The binder covers a patch of helices and loops on a nucleotidyltransferase domain-containing protein, a surface where many charged side chains surround a few hydrophobic ones. All structures and effects described here are computed expectations and may not match real binding.

Target sequence: MRVERVLREFVEECKKRFGENLVSVVLFGSRVKGYASEFSDYDVLIIAKDLPDIKERLDLVSSIEDKIFEKYRIKISSILLEPEEIFEPINPLLFGVLTGHKVLFGREKFNENLSKAKKWIDKMDPVYFEGGREWRIKDLI

Starting nanobody sequence: QVQLQESGGGLVQPGGSLRLSCAASGTTVSSSNMGWYRQAPGKERELVASIFVDSSPYYAESVEGRFTISRDNVKNTLYLQMNSLKPEDTAMYYCRDYRSKSWGQGTQVTVSS

Folding the sequences together gives this model.
């Protein structure tokens, strides 16, 4: 309950920052896959339009992350990308997200963007390796 | 098509002030994510400040507290107020529209005693 409220507040702060440019917010990593400790970060992918270049994004959301940490002592670690940087062309990060994720905002848009990647995924039949396990990506979409 | 035109650069003594302007056409400054960048000779272009749709600013550490980014909806113009200027602020300054990825031509700022 407490964590869900915190993640909702994080999403609301992202909505304020990016407005209609915010596409999706996706929880992934150890907190979703069931091997997190109580001290593990919450790994979050933020997909938004009209961003500065990647090297300039590091601090764009840090004020939001810091506010959450100061108020709740919950550490959120964000990756901020444009749709063109993860779906077209496909970014290997997407494979790691697909093996275990929860969409916090923008489920419909996330699925729409995944559909753009489907033809390539079906053709190339990519596999992903993590933790000694092999994943066929087309089975996850 | 987006066109951006910077102005307001010049020569100023250390501790002085300048206000840069970026007149925009083909995009609406009040609803755009935009930024100011600078490039000193022999260095890479670096982000100085950004302004987002919610009007939240971002500043590079080297300019925070001295520079202020703002915009004027009526004039469709982005501004950079630069106070307490240092020789290290000497550079060509550019504005950028993040949606179109467009750049302006730049305006030179020289801080020299």
């Amino acid at each position: 309950m407490r964590v869900e409220r915190v993640l909702r507040e994080f999403v609301e702060e992202c909505k304020k920052r990016f407005g209609e440019n915010l596409v999706s917010v996706v929880l992934f990593g150890s907190r979703v896959k069931g091997y997190a400790s109580e001290f593990s970060d919450y790994d979050v992918l933020i997909i938004a339009k009209d961003l500065p270049d990647i090297k300039e994004r590091l601090d764009l959301v840090s004020s939001i992350e810091d506010k959450i940490f100061e108020k709740y002592r919950i550490k959120i670690s964000s990756i901020l990308l444009e749709p063109e940087e993860i779906f077209e062309p496909i970014n290997p990060l997407l494979f790691g997200v697909l093996t275990g994720h929860k969409v916090l905002f923008g489920r419909e848009k996330f699925n729409e963007n995944l559909s753009k990647a489907k033809k390539w995924i079906d053709k190339m039949d990519p596999v992903y390796f993590e933790g000694g396990r092999e994943w066929r990506i087309k089975d996850l979409i | 098509q987006v066109q951006l035109q910077e102005s307001g650069g010049g020569l100023v003594q250390p501790g002085g002030s300048l206000r840069l302007s970026c007149a925009a056409s083909g995009t609406t400054v009040s609803s755009s994510n935009m930024g100011w960048y600078r490039q000193a000779p022999g260095k890479e272009r670096e982000l100085v400040a950004s302004i987002f749709v919610d009007s939240s600013p971002y500043y590079a550490e080297s300019v925070e507290g001295r520079f202020t980014i703002s915009r004027d909806n009526v004039k469709n113009t982005l501004y950079l107020q630069m106070n307490s200027l240092k020789p290290e602020d000497t550079a060509m300054y550019y504005c950028r529209d993040y949606r179109s990825k467009s750049w302006g031509q730049g305006t030179q700022v020289t801080v020299s005693s």

Numbering runs sequentially along each chain, without an antibody scheme. At the start, the binder's CDR2 lies against target K16, R17 and L60. CDR1 hydrogen-bonds to the backbone of target D50, CDR3 covers target D50 through D53 and reaches E82, and the framework meets target K55 and E56. This design is the first lead, and each round edits the current lead.

## Round 1: S55→G

With S55→G, predicted binding goes down. Neither side chain keeps a steady contact with the target from this CDR2 position, so contacts do not explain the drop. Glycine may simply loosen the loop.

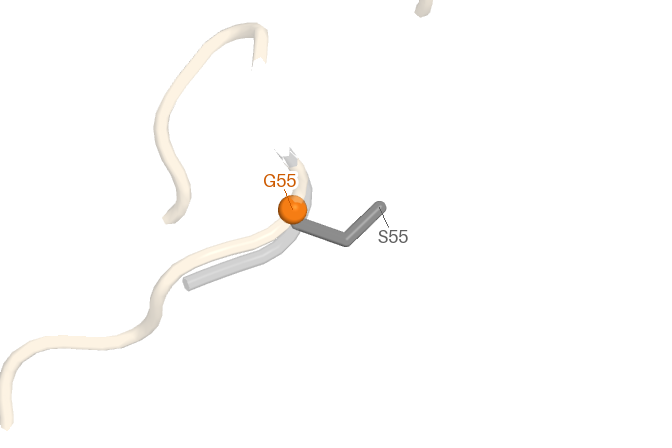
S55→G has no target residue near enough to draw; close-ups show old side chains in gray, new ones in orange and target residues in blue. The close-ups each come from a single predicted structure, whose polar contacts are dashed; some don't hold up in repeat predictions, and the text doesn't count them.

## Round 2: F52→G/S56→R/R99→N/K101→T

The sequence containing F52→G/S56→R/R99→N/K101→T is predicted to bind far more loosely, with no reliable placement on the target. In the lead, binder F52 packs against target R17 and L60, and binder S56 against R17. Binder R99 and K101 form salt bridges with target D50 and E82. Losing a ring and two charge pairs is plausibly costly, though no single edit can be blamed.

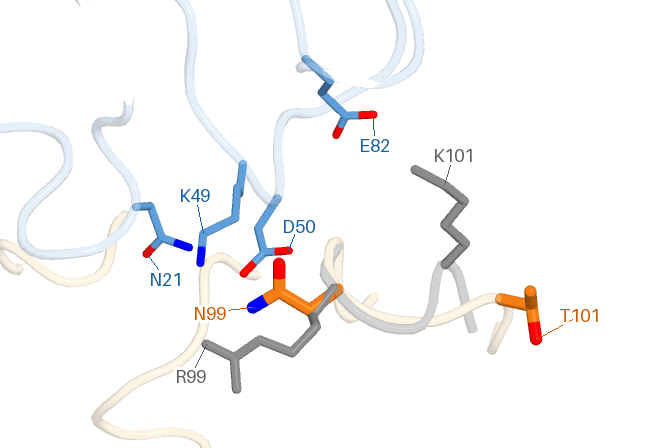
K101→T and R99→N, laid onto the lead's pose near target D50 and E82.

## Round 3: V53→N/Y58→Q

Carrying V53→N/Y58→Q, the modelled complex appears more stable than with the current lead. Binder V53 only grazes target R17 and N21, whereas asparagine settles against target G19. Binder Q58 gives up the tyrosine's packing on target L60 for light contact with R17, D59, L60 and S63. Amides may suit these largely polar surroundings, but their separate contributions are unknown. Both edits are carried forward.

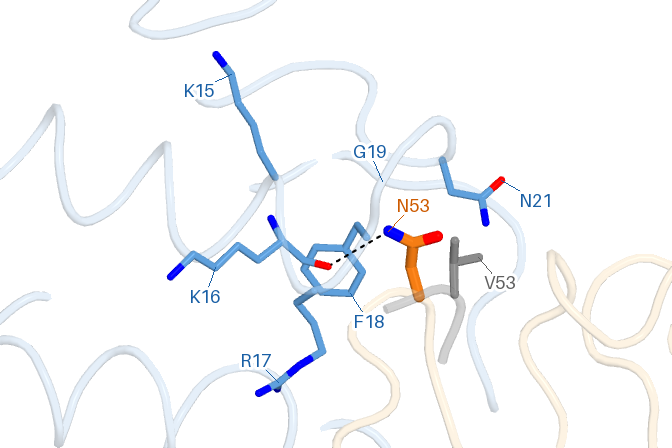
V53→N beside target R17, G19 and N21.

## Round 4: N33→A/S56→E

Predicted affinity for the N33→A/S56→E variant falls sharply, and its position on the target is uncertain. Alanine in CDR1 cannot make the hydrogen bond from binder N33 to the backbone of target D50. Glutamate adds length and charge where binder S56 just brushes target R17. Either edit could be responsible.

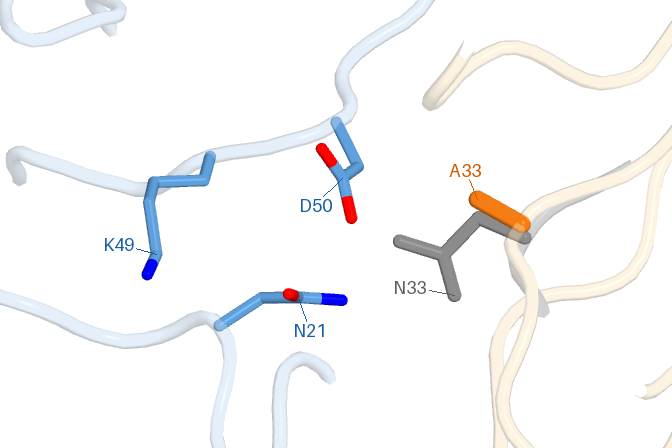
N33→A, laid onto the lead's pose near target N21, K49 and D50.

## Round 5: D54→R

Modelling D54→R suggests much poorer binding, without a dependable pose. Binder D54 sits in marginal contact with target K16. In the loop as it stands, reversing the charge may bring repulsion from target K16 and R17.

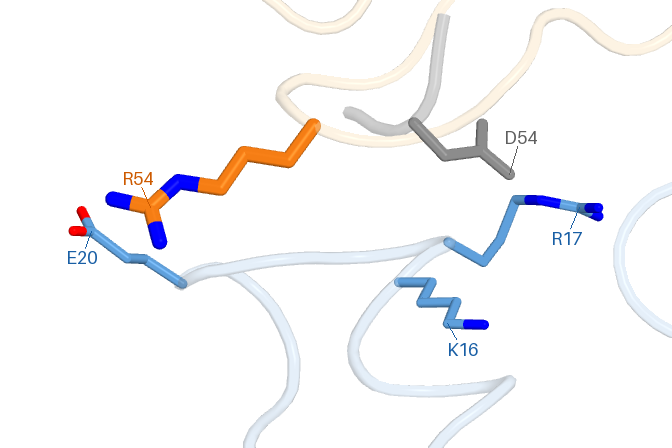
D54→R with target K16, R17 and E20.

## Round 6: Y98→L

With Y98→L, expected binding drops steeply and no clear docking emerges. Binder Y98 in CDR3 rests on target D50, L51 and P52. Leucine is hydrophobic too, but probably cannot replace the broad, flat face that a ring offers to proline and the adjoining backbone.

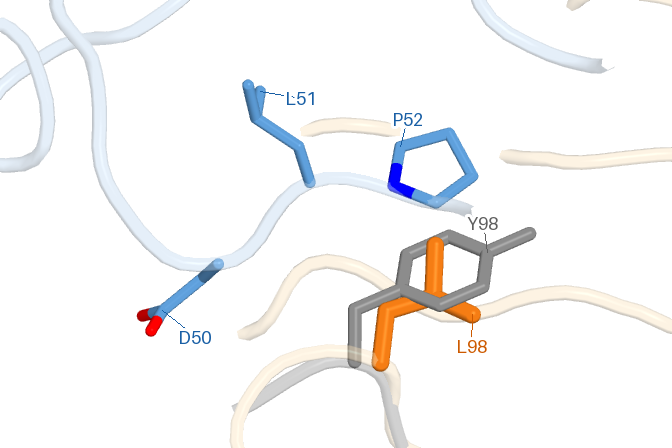
Y98→L, laid onto the lead's pose against target D50, L51 and P52.

## Round 7: S56→V

The sequence containing S56→V is predicted to bind far more loosely and has no settled pose. The binder's serine hardly reaches target R17, so lost contact explains little. A branched, nonpolar side chain may disturb the shape of CDR2.

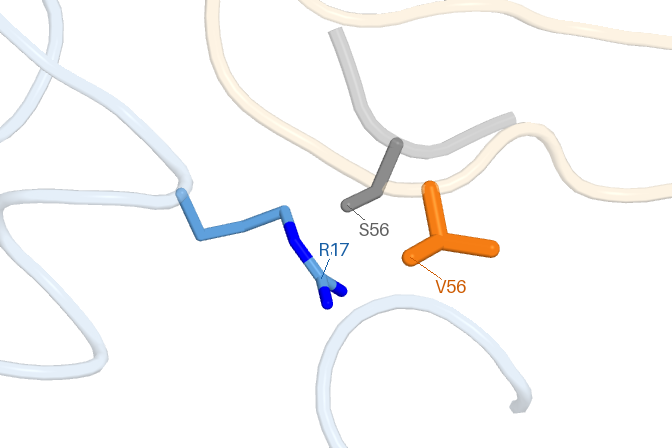
S56→V beside target R17.

## Round 8: N33→L/F52→L/N53→I/Y98→E

Carrying N33→L/F52→L/N53→I/Y98→E, the modelled complex appears much less stable, and its arrangement is unresolved. Both binder rings go: F52 from target R17, P52 and L60, and Y98 from target D50 through P52. So do the asparagines at target D50 and G19. The new glutamate could also repel target D50, but these effects cannot be separated.

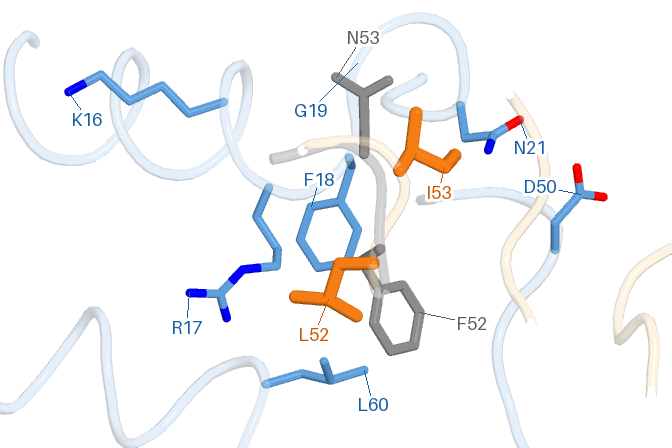
F52→L and N53→I, laid onto the lead's pose near target R17, G19 and L60.

## Round 9: N53→V/D54→Y

Predicted affinity for the N53→V/D54→Y variant goes far down, with no trustworthy pose. Valine replaces the binder asparagine lying on target G19, and a bulky ring replaces the aspartate near target K16. The pair may be too nonpolar for this edge of the site.

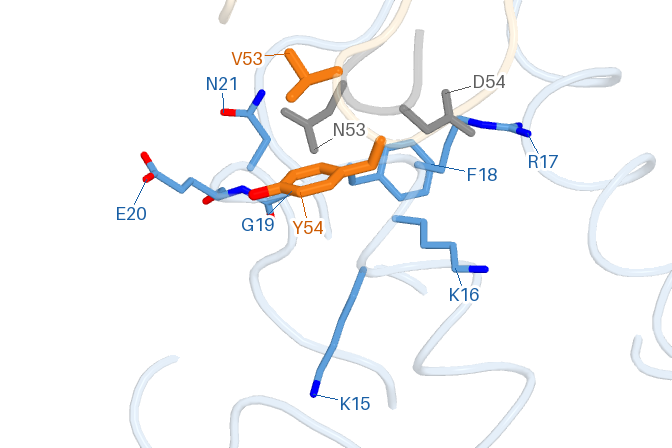
D54→Y and N53→V, laid onto the lead's pose near target K16, G19 and E20.

## Round 10: N53→V/D54→Y/Q58→Y/R99→K

Modelling N53→V/D54→Y/Q58→Y/R99→K suggests much poorer binding, again without a clear placement. Restoring the binder's original Y58, which once packed on target L60, does not rescue the previous pair of edits. Lysine keeps the charge that binder R99 pairs with target D50, but its own effect is hidden.

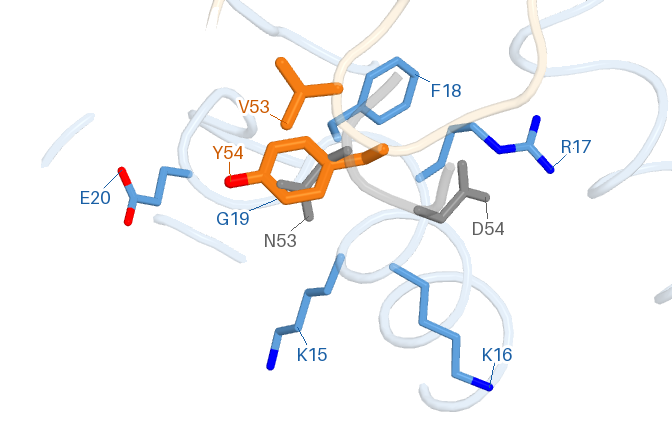
D54→Y and N53→V with target K16, R17, G19 and E20.

## Round 11: N33→A/D54→R/S55→G/S56→E

With N33→A/D54→R/S55→G/S56→E, predicted binding rises greatly. Binder R54 packs against target E20 and forms a salt bridge with it. Binder E56 rests on target K16, joined by a hydrogen bond between their backbones, and binder G55 skims target K16, R17 and G19. Binder A33 loses the hydrogen bond to target D50, keeping only light contact there and at N21. The unedited binder N53 gains hydrogen bonds to target E20 and N21, including a backbone pairing with E20.

Each of these edits has already appeared in a variant predicted to bind less well, so they seem to depend on one another. Perhaps glycine lets CDR2 fit closely enough for its charges and backbone to find partners. All four pass into the current lead.

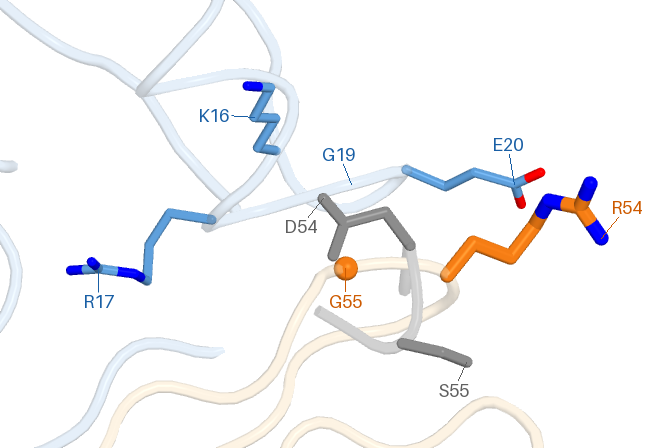
D54→R and S55→G near target K16, R17, G19 and E20, with the old binder laid onto the new pose.

## Round 12: R96→H/Y98→M

The sequence containing R96→H/Y98→M is predicted to bind far more loosely. Binder R96 forms salt bridges with target D53 and E56, while the shorter, mostly neutral histidine merely grazes target P52. Methionine keeps the tyrosine's contact with target P52 but loses L51. The pose shifts, and framework Y37 loses its hydrogen bond to target E56, suggesting that this CDR3 pair helps orient the binder.

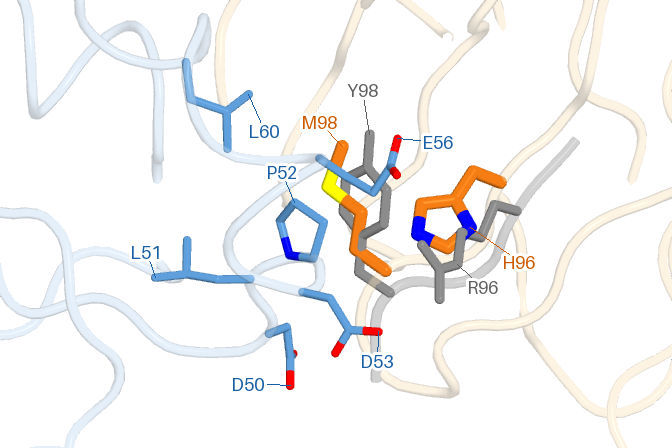
Y98→M and R96→H near target L51, P52, D53 and E56.

## Round 13: A33→P/R54→L/G55→V/K101→W

Carrying A33→P/R54→L/G55→V/K101→W, the modelled complex appears much less stable and has no well-defined geometry. Leucine cannot form a salt bridge with target E20, and valine adds bulk beside target K16, R17 and G19. Proline constrains CDR1, and tryptophan replaces a binder lysine that brushes target D53. Any of these could contribute.

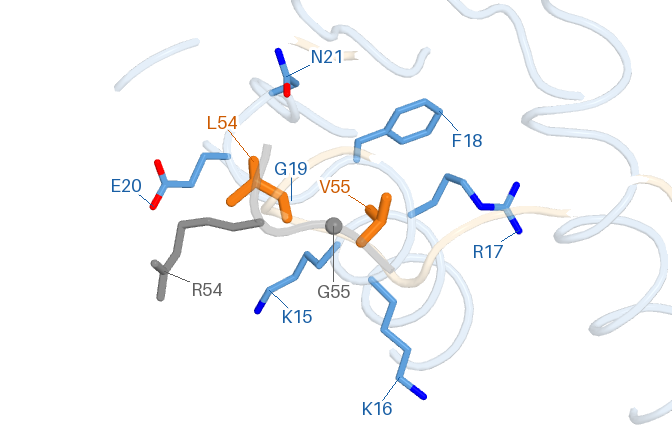
R54→L and G55→V, laid onto the lead's pose near target K16, G19 and E20.

## Round 14: R54→N

Predicted affinity for the R54→N variant drops sharply. Asparagine hydrogen-bonds to the backbone of target K16 but abandons E20. Binder N53 also loses its backbone pairing with target E20, and binder F52 comes away from target N21 and L51. New links from binder E44 to target K55 and binder N53 to target N21 do not compensate. The salt bridge to E20 seems to steady this arrangement of CDR2.

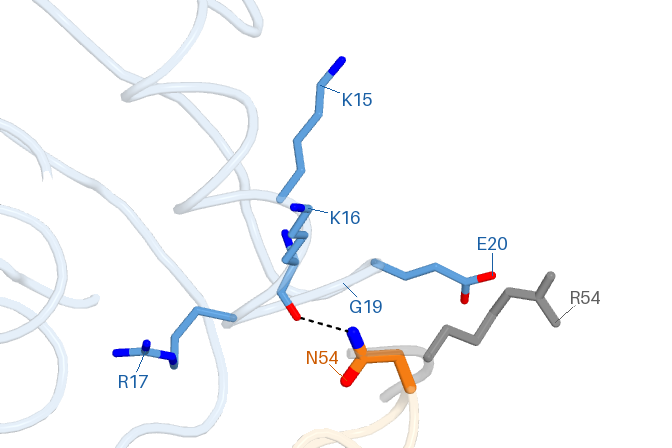
R54→N with target K16, G19 and E20.

## Round 15: F52→Y

Modelling F52→Y suggests much poorer binding. Binder F52 nestles among target F18, N21, L51 and L60. Tyrosine adds a hydrogen bond to the backbone of target D50 but loses both leucines. Binder R96 also loses its salt bridge to target E56, and binder Y98 its packing on L51. The hydroxyl probably pulls the ring out of its hydrophobic seat.

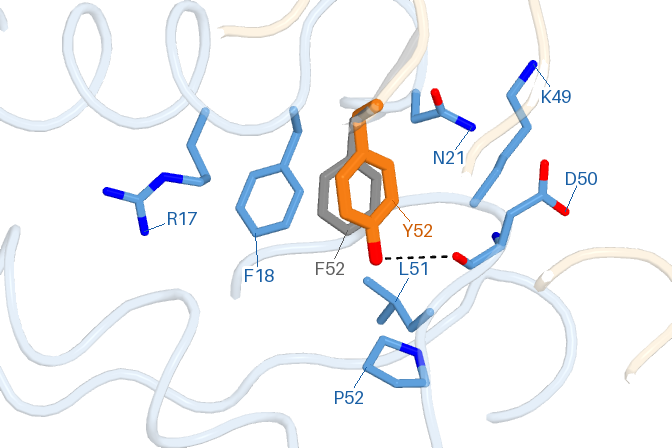
F52→Y among target F18, N21, D50 and L51.

## Round 16: R54→K

With R54→K, predicted binding goes up. Lysine preserves both the packing and the salt bridge with target E20, and framework L47 gains contact with target D59. The slimmer side chain may let the binder settle better, though the local contacts do not explain the gain. The edit is carried forward.

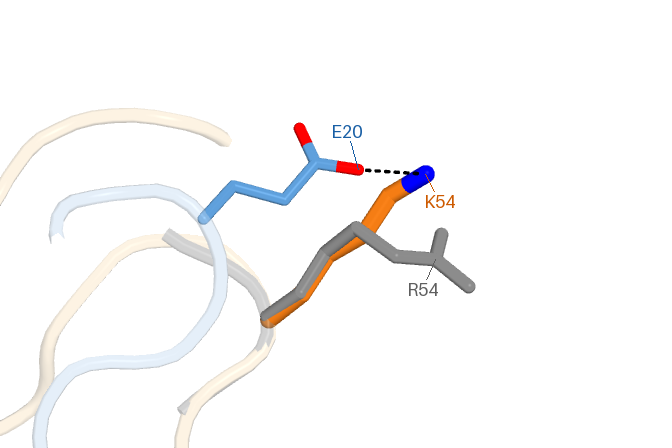
R54→K beside target E20.

## Round 17: G55→E

The sequence containing G55→E is predicted to bind far more loosely, with no reliable pose. Binder G55 lies close to target K16, R17 and G19. Despite the positive charges nearby, glutamate probably lacks room, or cannot adopt the backbone angles this loop now uses.

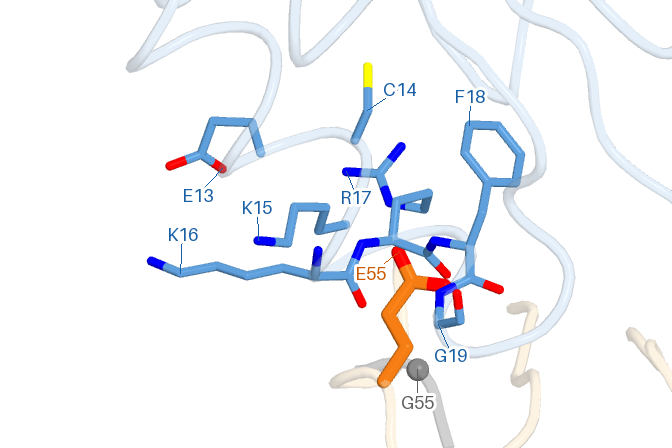
G55→E, laid onto the lead's pose near target K16, R17 and G19.

## Round 18: F52→L/G55→F/R96→K/K101→L

Carrying F52→L/G55→F/R96→K/K101→L, the modelled complex appears much less stable and is poorly defined. The edits remove the binder's ring from target F18, L51 and L60, add bulk near target G19, and shorten the side chain bridging target D53 and E56. Replacing binder K101 removes a like charge near target R57, but also the residue that hydrogen-bonds to the backbone of L51. Individual effects remain unknown.

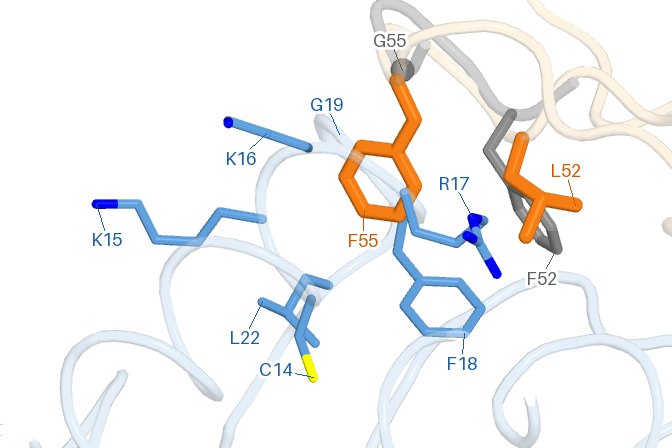
F52→L and G55→F, laid onto the lead's pose near target R17, F18 and G19.

## What the target wants

The best design comes from round 16 and carries N33→A/V53→N/D54→K/S55→G/S56→E/Y58→Q. It is predicted to bind far better than the start, with a confidently modelled interface.

Final sequence: QVQLQESGGGLVQPGGSLRLSCAASGTTVSSSAMGWYRQAPGKERELVASIFNKGEPQYAESVEGRFTISRDNVKNTLYLQMNSLKPEDTAMYYCRDYRSKSWGQGTQVTVSS

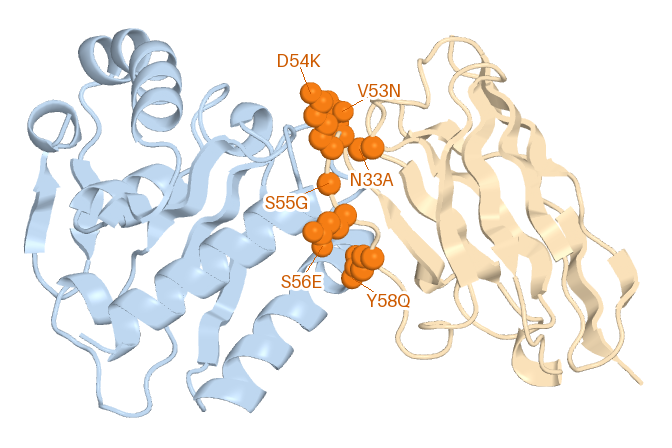
The final complex, with the target pale blue, the binder pale orange and side chains that differ from the start as orange spheres.

The predictions favor a CDR2 fitted closely to target K16 through N21. Binder position 52 suits phenylalanine, packed among target F18, L51 and L60. Position 54 suits a long, positive side chain for target E20, with lysine ahead of arginine, but that charge helps only in company with A33, G55 and E56. Around it, binder N53, E56 and Q58 supply hydrogen bonds, many involving backbone atoms.

In CDR3, the favored design keeps an aromatic Y98 on target L51 and P52, R96 paired with target D53 and E56, and R99 paired with target D50. Framework Y37 and L47 support the interface at target E56 and D59.

The predictions argue against a hydroxyl on the ring at binder position 52, loss of the ring at 98 and, once CDR2 is fitted, a neutral residue at 54 or added bulk at 55. They also favor judging neighboring loop edits together, since edits that lower predicted binding apart can raise it in combination.